Researcher: The target is large ribosomal subunit protein eL31 from Pyrobaculum calidifontis: MSEEKKVVLTREYVINLRRTREVSRTKRAKYAVGLIRRFVARHLKVEPKAVKLGQALNEALWARSIEKPPRRVHVVVEKLDDGTVRVELKQ

The starting antibody Fv, numbered sequentially along each chain, is: VH: QITLKESGPTLVKPTQTLTLTCTFSGFSSSSSSKAMSWIRQPPGKALEWLASINQSGIPNNNPSLKSRLTVTKDTSKNQVVLTMTNMDPVDTATYYCARALDKSLIRQTWEVWGQGTLVTVSS VL: DIQMTQSPSSLSTSVGDRVTITCRASQGISKYLAWYQQKPGKAPKLLIYAANKLLSGVASRFSGSGSGTDFTFTISSLQPEDVATYFCQQSLRRPFTFGQGTKLEIK

In silico complex, binder last:
Amino acid sequence: MSEEKKVVLTREYVINLRRTREVSRTKRAKYAVGLIRRFVARHLKVEPKAVKLGQALNEALWARSIEKPPRRVHVVVEKLDDGTVRVELKQ
Amino acid sequence: QITLKESGPTLVKPTQTLTLTCTFSGFSSSSSSKAMSWIRQPPGKALEWLASINQSGIPNNNPSLKSRLTVTKDTSKNQVVLTMTNMDPVDTATYYCARALDKSLIRQTWEVWGQGTLVTVSS
Amino acid sequence: DIQMTQSPSSLSTSVGDRVTITCRASQGISKYLAWYQQKPGKAPKLLIYAANKLLSGVASRFSGSGSGTDFTFTISSLQPEDVATYFCQQSLRRPFTFGQGTKLEIK
């Protein structure tokens, strides 16, 4: 079923998430996901929906209650030969 | 056929910095740019992944050890170097260099391993 | 972190017997599971990746199955050269973690 997917490009980024403070606390995680997806899509020249956030990164973005989000996230990003992009928390 | 060999000190005192070098050689019929990693095994215990580095020099470290670990690559010498600071007796282990199945830093399985080098941390 | 738990911790059986070892992940890892063989004093050797894919050059008596959290490693007919410790490893995300191992011996 699943074909072997090969990594064709690897990048690492520090993504500024301070703009999540511009929205209500209940919307910050969704806004942060959007910021990351748009940032990665722009830098890798892919459609935003091709960008898949990894489990650890999602947990970090959604685990917070009412506290301020981190100012930034450090991620590793891999573009695969099928055009999809995966993003995972590095720090 | 790729061959990996670890080199460096076998005895280190507590608080010292360990530097290990992995030297690799041989042919590759597929991608020669697969990720390289350091993995250790304390005597009688499970393996522990330490750090990885890809062909472009991008590292990925075990979060539990991140401030202690630096991994670098010297392409001119076919070497990957691990530096681990503030060694402690609990760090006594056999240290392995390994090559991953592919380029990924996010998904890793190791197809080729060096013979390993035992590093003892003792006063 | 994803904890990998193997069962049994040791196993003693006869040449020709079927061997089964299990590995359980503390959370779902899809099919991102590998199996290694390690003989005393030697480096690990990869046998199986992606839960059920046999590495080229590995004997067909070795097999793996499972997905999610529960995985099985099987030797269909034990050979003398199969005496070793076997362990699983999740390859889904860092820190990549290993099972404690299963020591396999011949009676």
């Amino acid at each position: 079923m699943s074909e072997e997917k090969k990594v064709v490009l690897t990048r690492e980024y520090v993504i500024n998430l301070r703009r999540t403070r511009e929205v209500s606390r209940t919307k910050r995680a969704k806004y942060a996901v959007g910021l990351i997806r748009r940032f990665v899509a722009r830098h890798l020249k892919v459609e935003p929906k091709a960008v898949k956030l990894g489990q650890a990164l999602n947990e970090a973005l959604w685990a917070r209650s009412i506290e301020k989000p981190p100012r930034r996230v450090h991620v590793v990003v891999e573009k695969l030969d099928d055009g999809t992009v995966r993003v995972e928390l590095k720090q | 056929q790729i061959t990996l060999k670890e080199s460096g000190p076998t005895l280190v005192k507590p608080t010292q910095t360990l530097t290990l070098t992995c030297t690799f050689s041989g042919f590759s019929s597929s991608s020669s740019s697969k990720a390289m990693s350091w993995i250790r095994q304390p005597p009688g215990k499970a393996l522990e992944w330490l750090a990885s580095i890809n062909q472009s020099g991008i590292p990925n470290n075990n979060p539990s050890l991140k401030s202690r670990l630096t991994v670098t690559k010297d392409t001119s010498k076919n070497q990957v170097v691990l530096t681990m600071t503030n060694m402690d007796p609990v760090d006594t282990a056999t240290y392995y260099c390994a090559r991953a199945l592919d380029k990924s830093l996010i998904r890793q399985t190791w197809e080729v391993w060096g013979q390993g080098t035992l590093v003892t941390v003792s006063s | 972190d994803i904890q990998m738990t193997q069962s049994p911790s040791s196993l003693s059986t006869s040449v020709g017997d079927r061997v089964t070892i299990t590995c359980r992940a503390s959370q779902g890892i899809s099919k991102y599971l590998a199996w290694y063989q390690q003989k005393p004093g030697k480096a690990p050797k990869l046998l199986i990746y992606a839960a059920n894919k046999l590495l080229s050059g590995v004997a067909s008596r070795f097999s793996g199955s499972g997905s999610g959290t529960d995985f099985t490693f099987t030797i269909s007919s034990l050979q003398p050269e199969d005496v070793a410790t076997y362990f699983c490893q999740q390859s889904l995300r860092r820190p990549f973690t290993f099972g404690q191992g299963t020591k396999l011996e011949i009676k």

Modeller: Every structure and binding effect here comes from computational prediction, not from laboratory measurement.

Researcher: Take H: and L: as the binder's heavy and light chains, with target residues unprefixed. What does H:K103D, in CDR-H3, do to the predicted strength of the complex?

Modeller: It strengthens the modelled complex, and this mutant becomes the incumbent, the design that further changes build on. The lysine rests against V7, whereas the aspartate only grazes V7 and E78. The L:G28 backbone gains a hydrogen bond to Q55, while L:R93 loses its packing on Q55 and L:R94 its bond to the L89 backbone. These contacts don't clearly explain the gain.

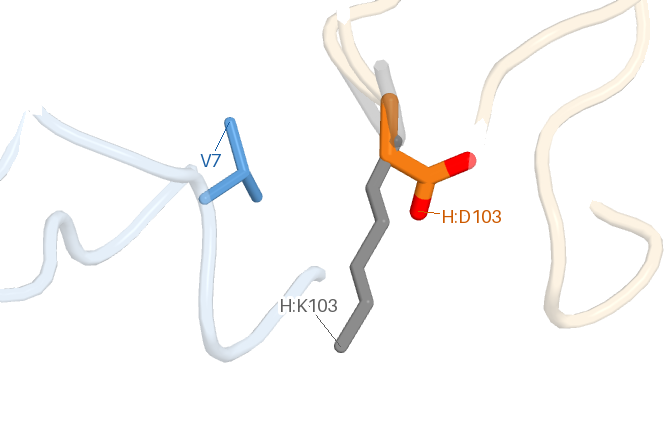
H:K103D beside target V7, with the old side chain gray, the new one orange and target residues blue. Throughout, dashed lines are the polar contacts of just the one model drawn; only those that persist from model to model count as bonds in the text.

Researcher: How does predicted binding shift, if at all, with H:I58D in CDR-H2?

Modeller: The prediction shifts sharply downward, so the incumbent stays. The isoleucine lies against the strand residues T10 and E12, and with aspartate the binder cannot be placed reliably. The change probably both removes nonpolar packing and brings a negative charge too near E12.

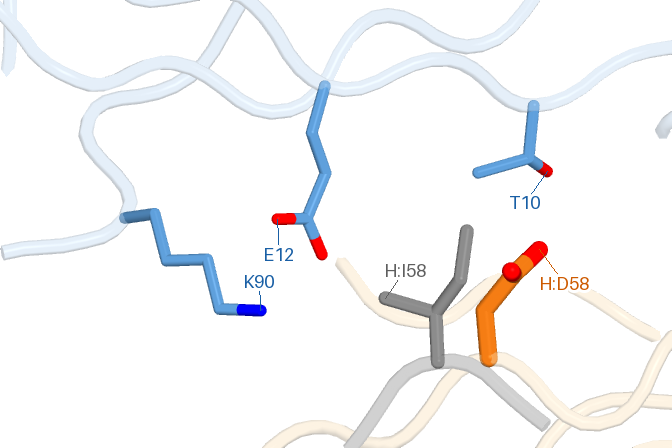
H:I58D with target T10, E12 and K90.

Researcher: Does the mutant combining H:I106K and H:R107Q in CDR-H3 with L:R94V in CDR-L3 lose predicted affinity?

Modeller: Yes, the computed loss is large, and the mutant is dropped. In the incumbent, H:I106 sits against V76, E78, R86 and E88, H:R107 brushes R86, and L:R94 lies along K90 and bonds to its backbone. The mutant has no dependable pose. Putting a charge in the isoleucine's closely packed place may be costly, but the changes can't be judged separately.

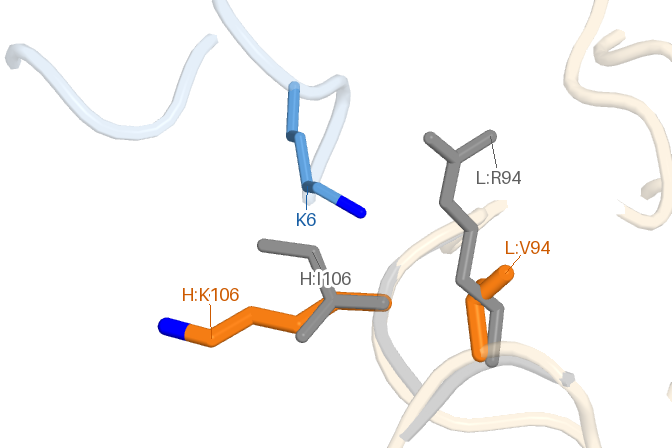
H:I106K and L:R94V with target K6, the old binder laid onto the new pose.

Researcher: Is the mutant with H:P59W in CDR-H2, H:S104Y in CDR-H3 and L:R94Q predicted to be the better binder?

Modeller: No, it is predicted far worse, and the incumbent stands. Beforehand, the H:P59 backbone and L:R94 hydrogen-bond with K90, and H:S104 with E78 and R86. Afterwards, the binder's placement is uncertain. Bulky rings may not fit where proline and serine sit, though losing the arginine could also matter.

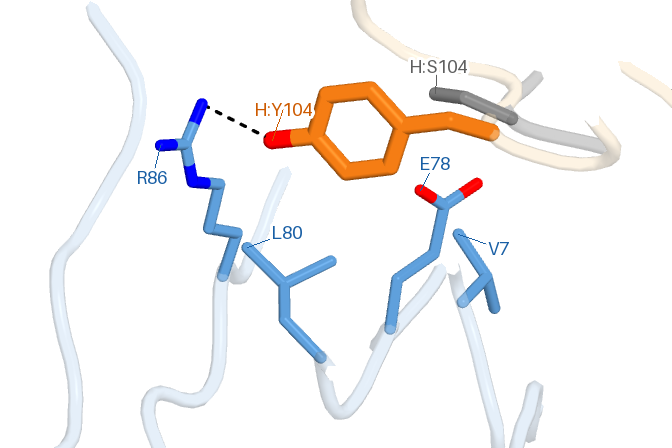
H:S104Y with target V7, E78, L80 and R86.

Researcher: What does H:N60Y, in CDR-H2, do to the modelled strength of the complex?

Modeller: Nothing notable is predicted, so it isn't kept. The asparagine hardly reaches K90, while the tyrosine packs against both K90 and V76. H:R107 also settles against R86, and L:Y49 bonds to the M1 backbone. The extra contact brings no evident benefit.

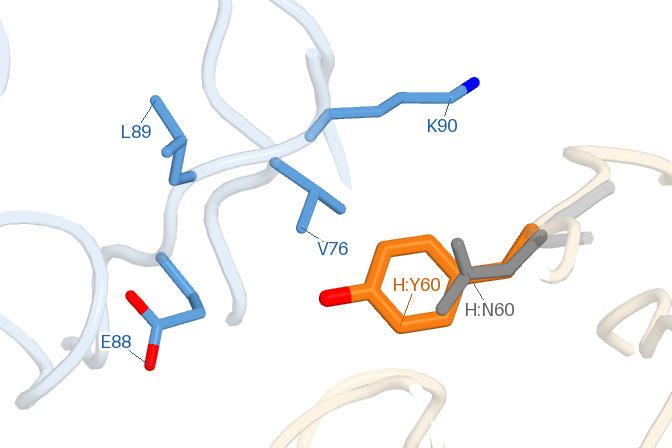
H:N60Y with target V76, E88, L89 and K90.

Researcher: How does computed binding shift, if at all, with H:P59S, H:N60L and H:D103K together?

Modeller: The prediction shifts upward, making this the incumbent. H:S59 keeps the backbone hydrogen bond to K90 and adds one through its hydroxyl, which proline lacks. H:L60 packs against V76 and K90, and the restored H:K103 returns to V7. Elsewhere, H:I58 gains packing with R11, H:R107 with R86 and L:R93 with Q55, while H:I106 leaves V76, L:R93 leaves A56 and L:G28 loses its bond to Q55. A better fit around K90 is a plausible reason, but no change is isolated, and the lysine reverses an earlier improvement.

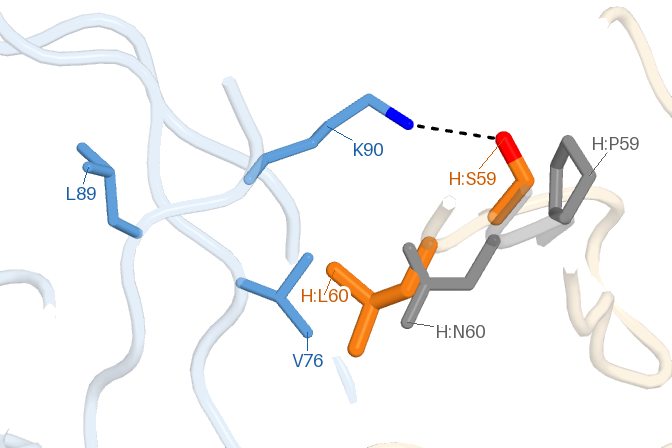
H:P59S and H:N60L with target V76, L89 and K90.

Researcher: Does H:S56N, in CDR-H2, cost any predicted affinity?

Modeller: No, computed affinity is preserved, and the incumbent stays. Neither residue touches the target consistently, which may explain the tolerance. Further off, L:K31 gains a salt bridge to E4, L:K53 a bond to the S2 backbone and L:R94 packing with Q91, without a clear advantage.

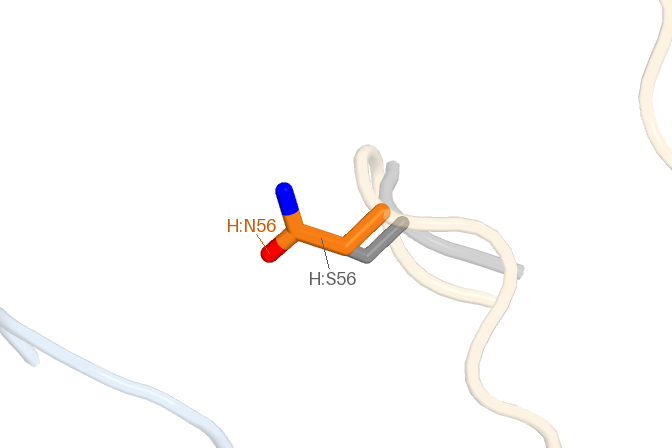
H:S56N, with no target residue close enough to be drawn.

Researcher: Is the H:D102R mutant, in CDR-H3, predicted to be the better binder?

Modeller: No, it is predicted comparable and isn't adopted. The aspartate has no stable target contact, and the arginine only skims E4, so the charge reversal seems too peripheral to matter. H:I106 also regains V76, and L:R94 bonds to the Q91 backbone.

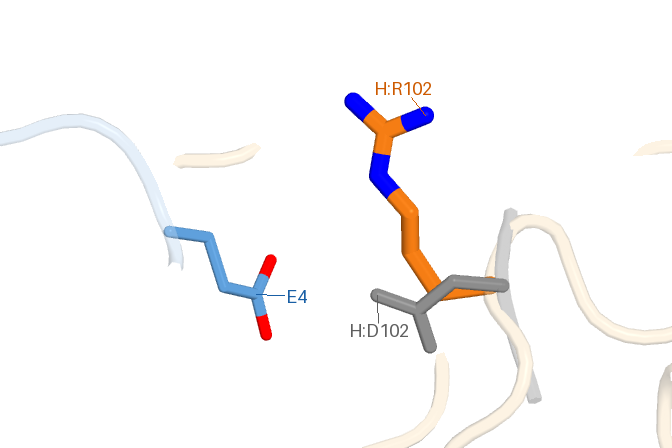
H:D102R with target E4.

Researcher: What does H:I106F do to the computed strength of the complex?

Modeller: The prediction barely moves, so isoleucine stays. It packs against E78, R86 and E88 and bonds to E78 through its backbone. Phenylalanine spreads further, onto V76, V77 and V87, but loses that bond. H:P63 also meets Q91, H:K103 bonds to the V7 backbone and L:Y49 to E3. The gains and the loss may roughly cancel.

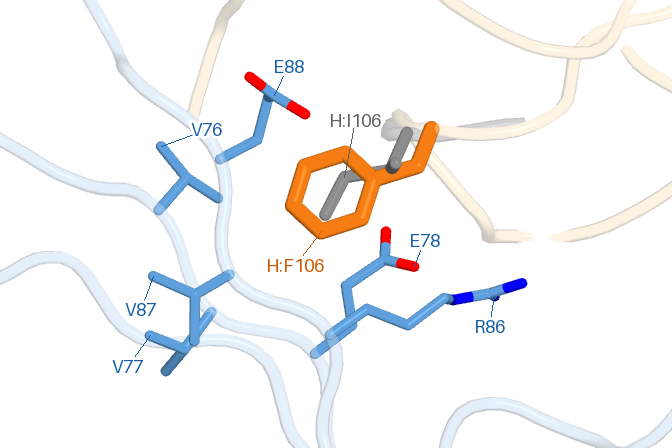
H:I106F with target V76, V77, E78, R86, V87 and E88.

Researcher: How does modelled binding shift, if at all, with H:R107N?

Modeller: The prediction shifts downward, and arginine is retained. It lies against R86 despite their like charges, while asparagine makes a hydrogen bond there instead. Arginines can stack their flat guanidinium groups, so the packing may be worth more than relief from repulsion.

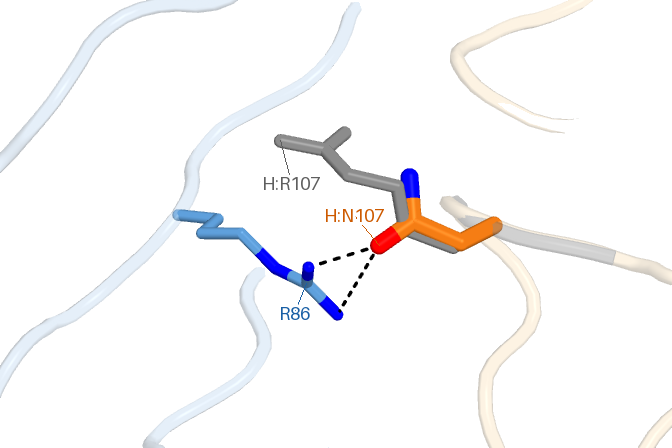
H:R107N with target R86.

Researcher: Does L:R93T, in CDR-L3, cost any predicted affinity?

Modeller: No, it gains computed affinity and becomes the incumbent. The arginine packs against and bonds to Q55, on a helix. Threonine keeps the packing and hydrogen-bonds to the strand residue E88 instead. H:I106 adds V76 and V87, while L:R94 packs against L89 and gives up its bond to the K90 backbone. The short hydroxyl side chain may let the binder sit more snugly on the strands.

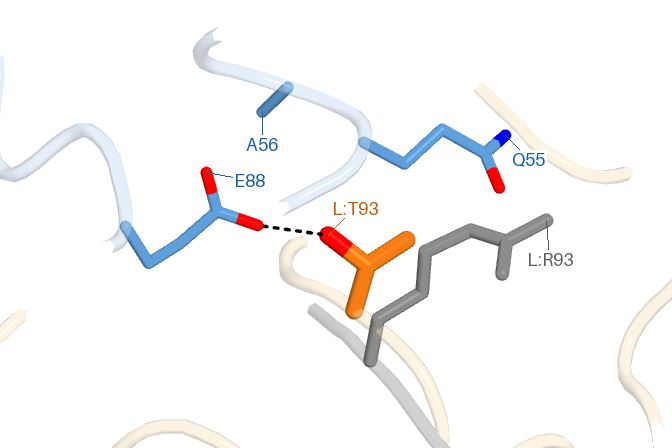
L:R93T with target Q55, A56 and E88.

Researcher: With L:T93 in place, is the H:I106F mutant predicted to be the better binder?

Modeller: No, it is predicted worse and is set aside. The ring picks up V77 but loses V87 and the backbone bond to E78. H:I58 and H:L60 reach V76 and H:P63 reaches Q91, yet the bonds from H:S104 to R86 and L:T93 to E88 disappear, as does L:R94's packing on L89. A previously neutral change seems here to disturb its neighbours' fit.

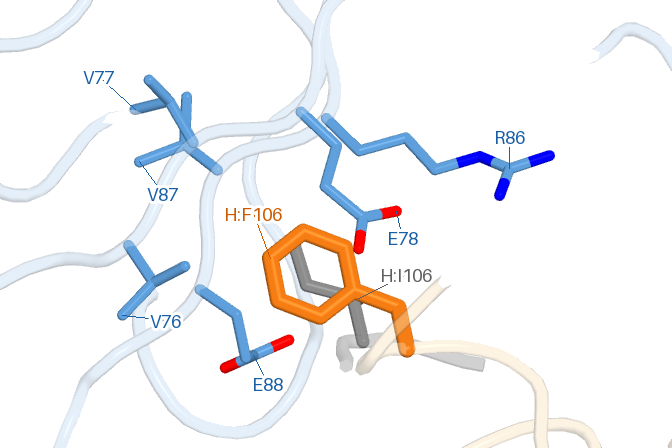
H:I106F among target V76, V77, E78, R86, V87 and E88.

Researcher: What does H:L105H, in CDR-H3, do to the predicted strength of the complex?

Modeller: It greatly weakens the modelled complex, so leucine stays. Both residues bond to E78 through the backbone. However, H:K103 leaves V7, H:S104 loses its bond to R86 and H:D102 approaches the like-charged E4, while H:I58 gains V76. Leucine may help shape the loop, though its own target contact doesn't explain so large a drop.

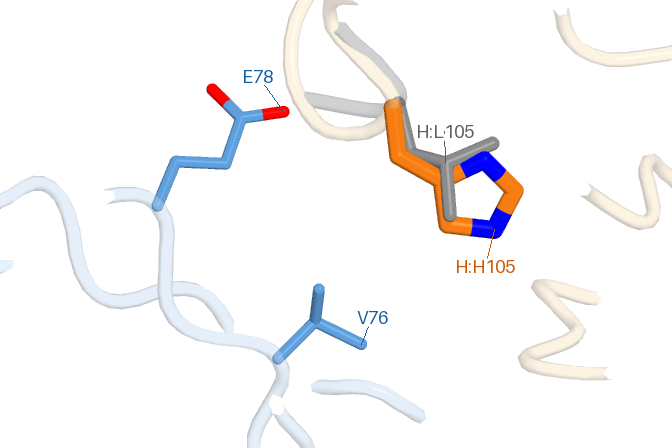
H:L105H with target V76 and E78.

Researcher: How does predicted binding shift, if at all, with L:Q27Y in CDR-L1?

Modeller: No real shift is predicted, and the incumbent remains. Glutamine's hydrogen bond to Q55 gives way to ring packing on the same residue, apparently an even trade. L:K31 also meets E4, and L:R94 bonds to the Q91 backbone.

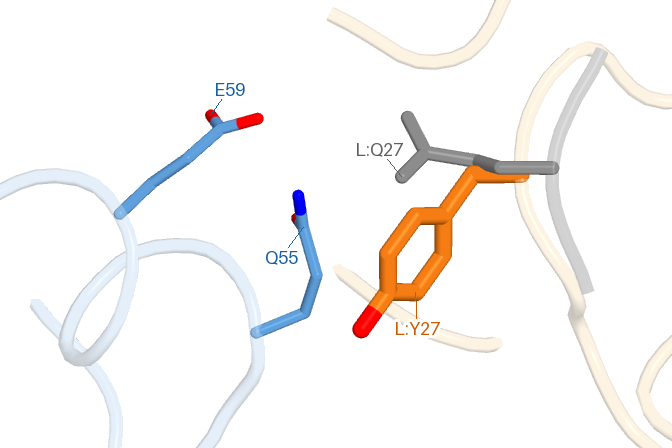
L:Q27Y with target Q55 and E59.

Researcher: Does the L:R94W mutant lose predicted affinity?

Modeller: Yes, computed affinity is lost, so arginine stays. Tryptophan keeps the packing and backbone bond with L89, adds packing on A56 and E88, and bonds to E88. H:I58 gains V76 and L:K53 a bond to the S2 backbone. But H:S59 loses its backbone bond to K90, H:K103 leaves V7 and H:I106 leaves V76. The bulky ring may gain its contacts at the heavy chain's expense.

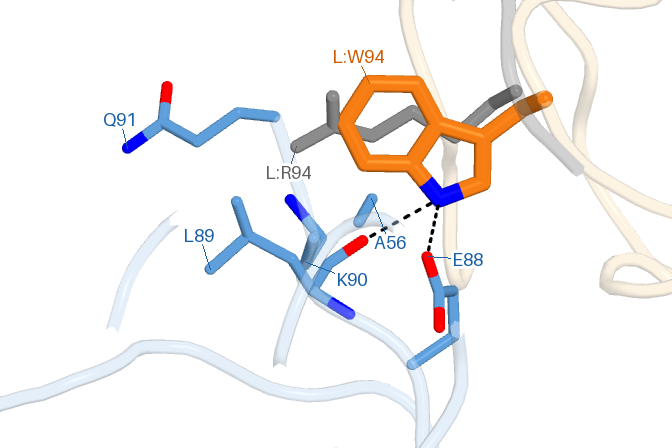
L:R94W with target A56, E88, L89, K90 and Q91.

Researcher: Is the L:T93F mutant predicted to be the better binder?

Modeller: No, it is predicted worse, and threonine is kept. Phenylalanine still rests on Q55 but has no hydroxyl for E88. H:I106 loses its packing on V87 and L:R94 on L89, although H:L60 gains V76, H:K66 a bond to Q91 and H:R107 a salt bridge to E4. Since arginine also lacks the E88 bond, that bond or threonine's small size probably matters.

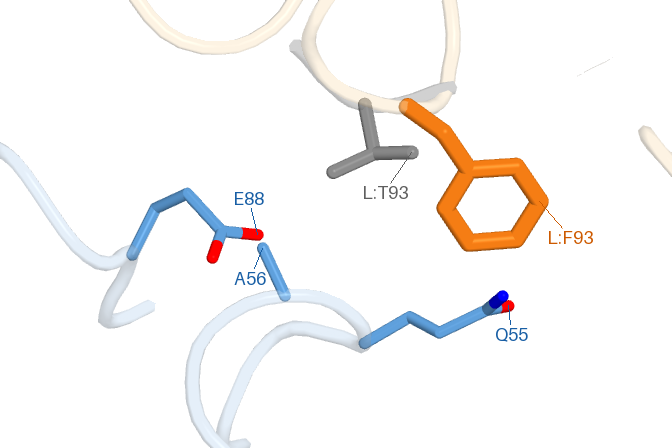
L:T93F with target Q55, A56 and E88.

Researcher: Which design comes out best overall?

Modeller: The one carrying H:P59S, H:N60L and L:R93T, with H:K103 back as it began. It is predicted to bind far better than the start, with a confidently modelled interface: VH: QITLKESGPTLVKPTQTLTLTCTFSGFSSSSSSKAMSWIRQPPGKALEWLASINQSGISLNNPSLKSRLTVTKDTSKNQVVLTMTNMDPVDTATYYCARALDKSLIRQTWEVWGQGTLVTVSS VL: DIQMTQSPSSLSTSVGDRVTITCRASQGISKYLAWYQQKPGKAPKLLIYAANKLLSGVASRFSGSGSGTDFTFTISSLQPEDVATYFCQQSLTRPFTFGQGTKLEIK

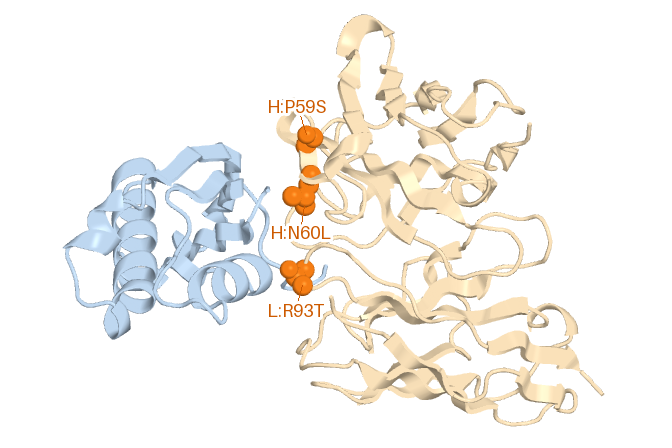
The whole final complex, with the target pale blue, the binder pale orange and side chains that differ from the start as orange spheres.

Researcher: What does this target want from a binder?

Modeller: The predictions favor aliphatic packing on its strands, with H:I58 against T10 and R11, and H:I106 across V76, E78 and R86 to E88. Around these they favor small hydroxyl side chains: H:S104 for E78 and R86, L:T93 for E88, and H:S59 for K90 alongside H:L60, though the support for that CDR-H2 pair comes from a combined mutant. They also favor keeping leucine at H:105, and arginines at H:107 against R86 and at L:94 against L89.

H:56, H:102 and L:27 tolerate the changes tried. The ones to avoid are aspartate at H:58, histidine at H:105, asparagine at H:107 and large aromatics at H:106, L:93 or L:94. Those rings bring new contacts, but the predictions favor preserving the hydrogen bonds to E78, R86, E88 and K90.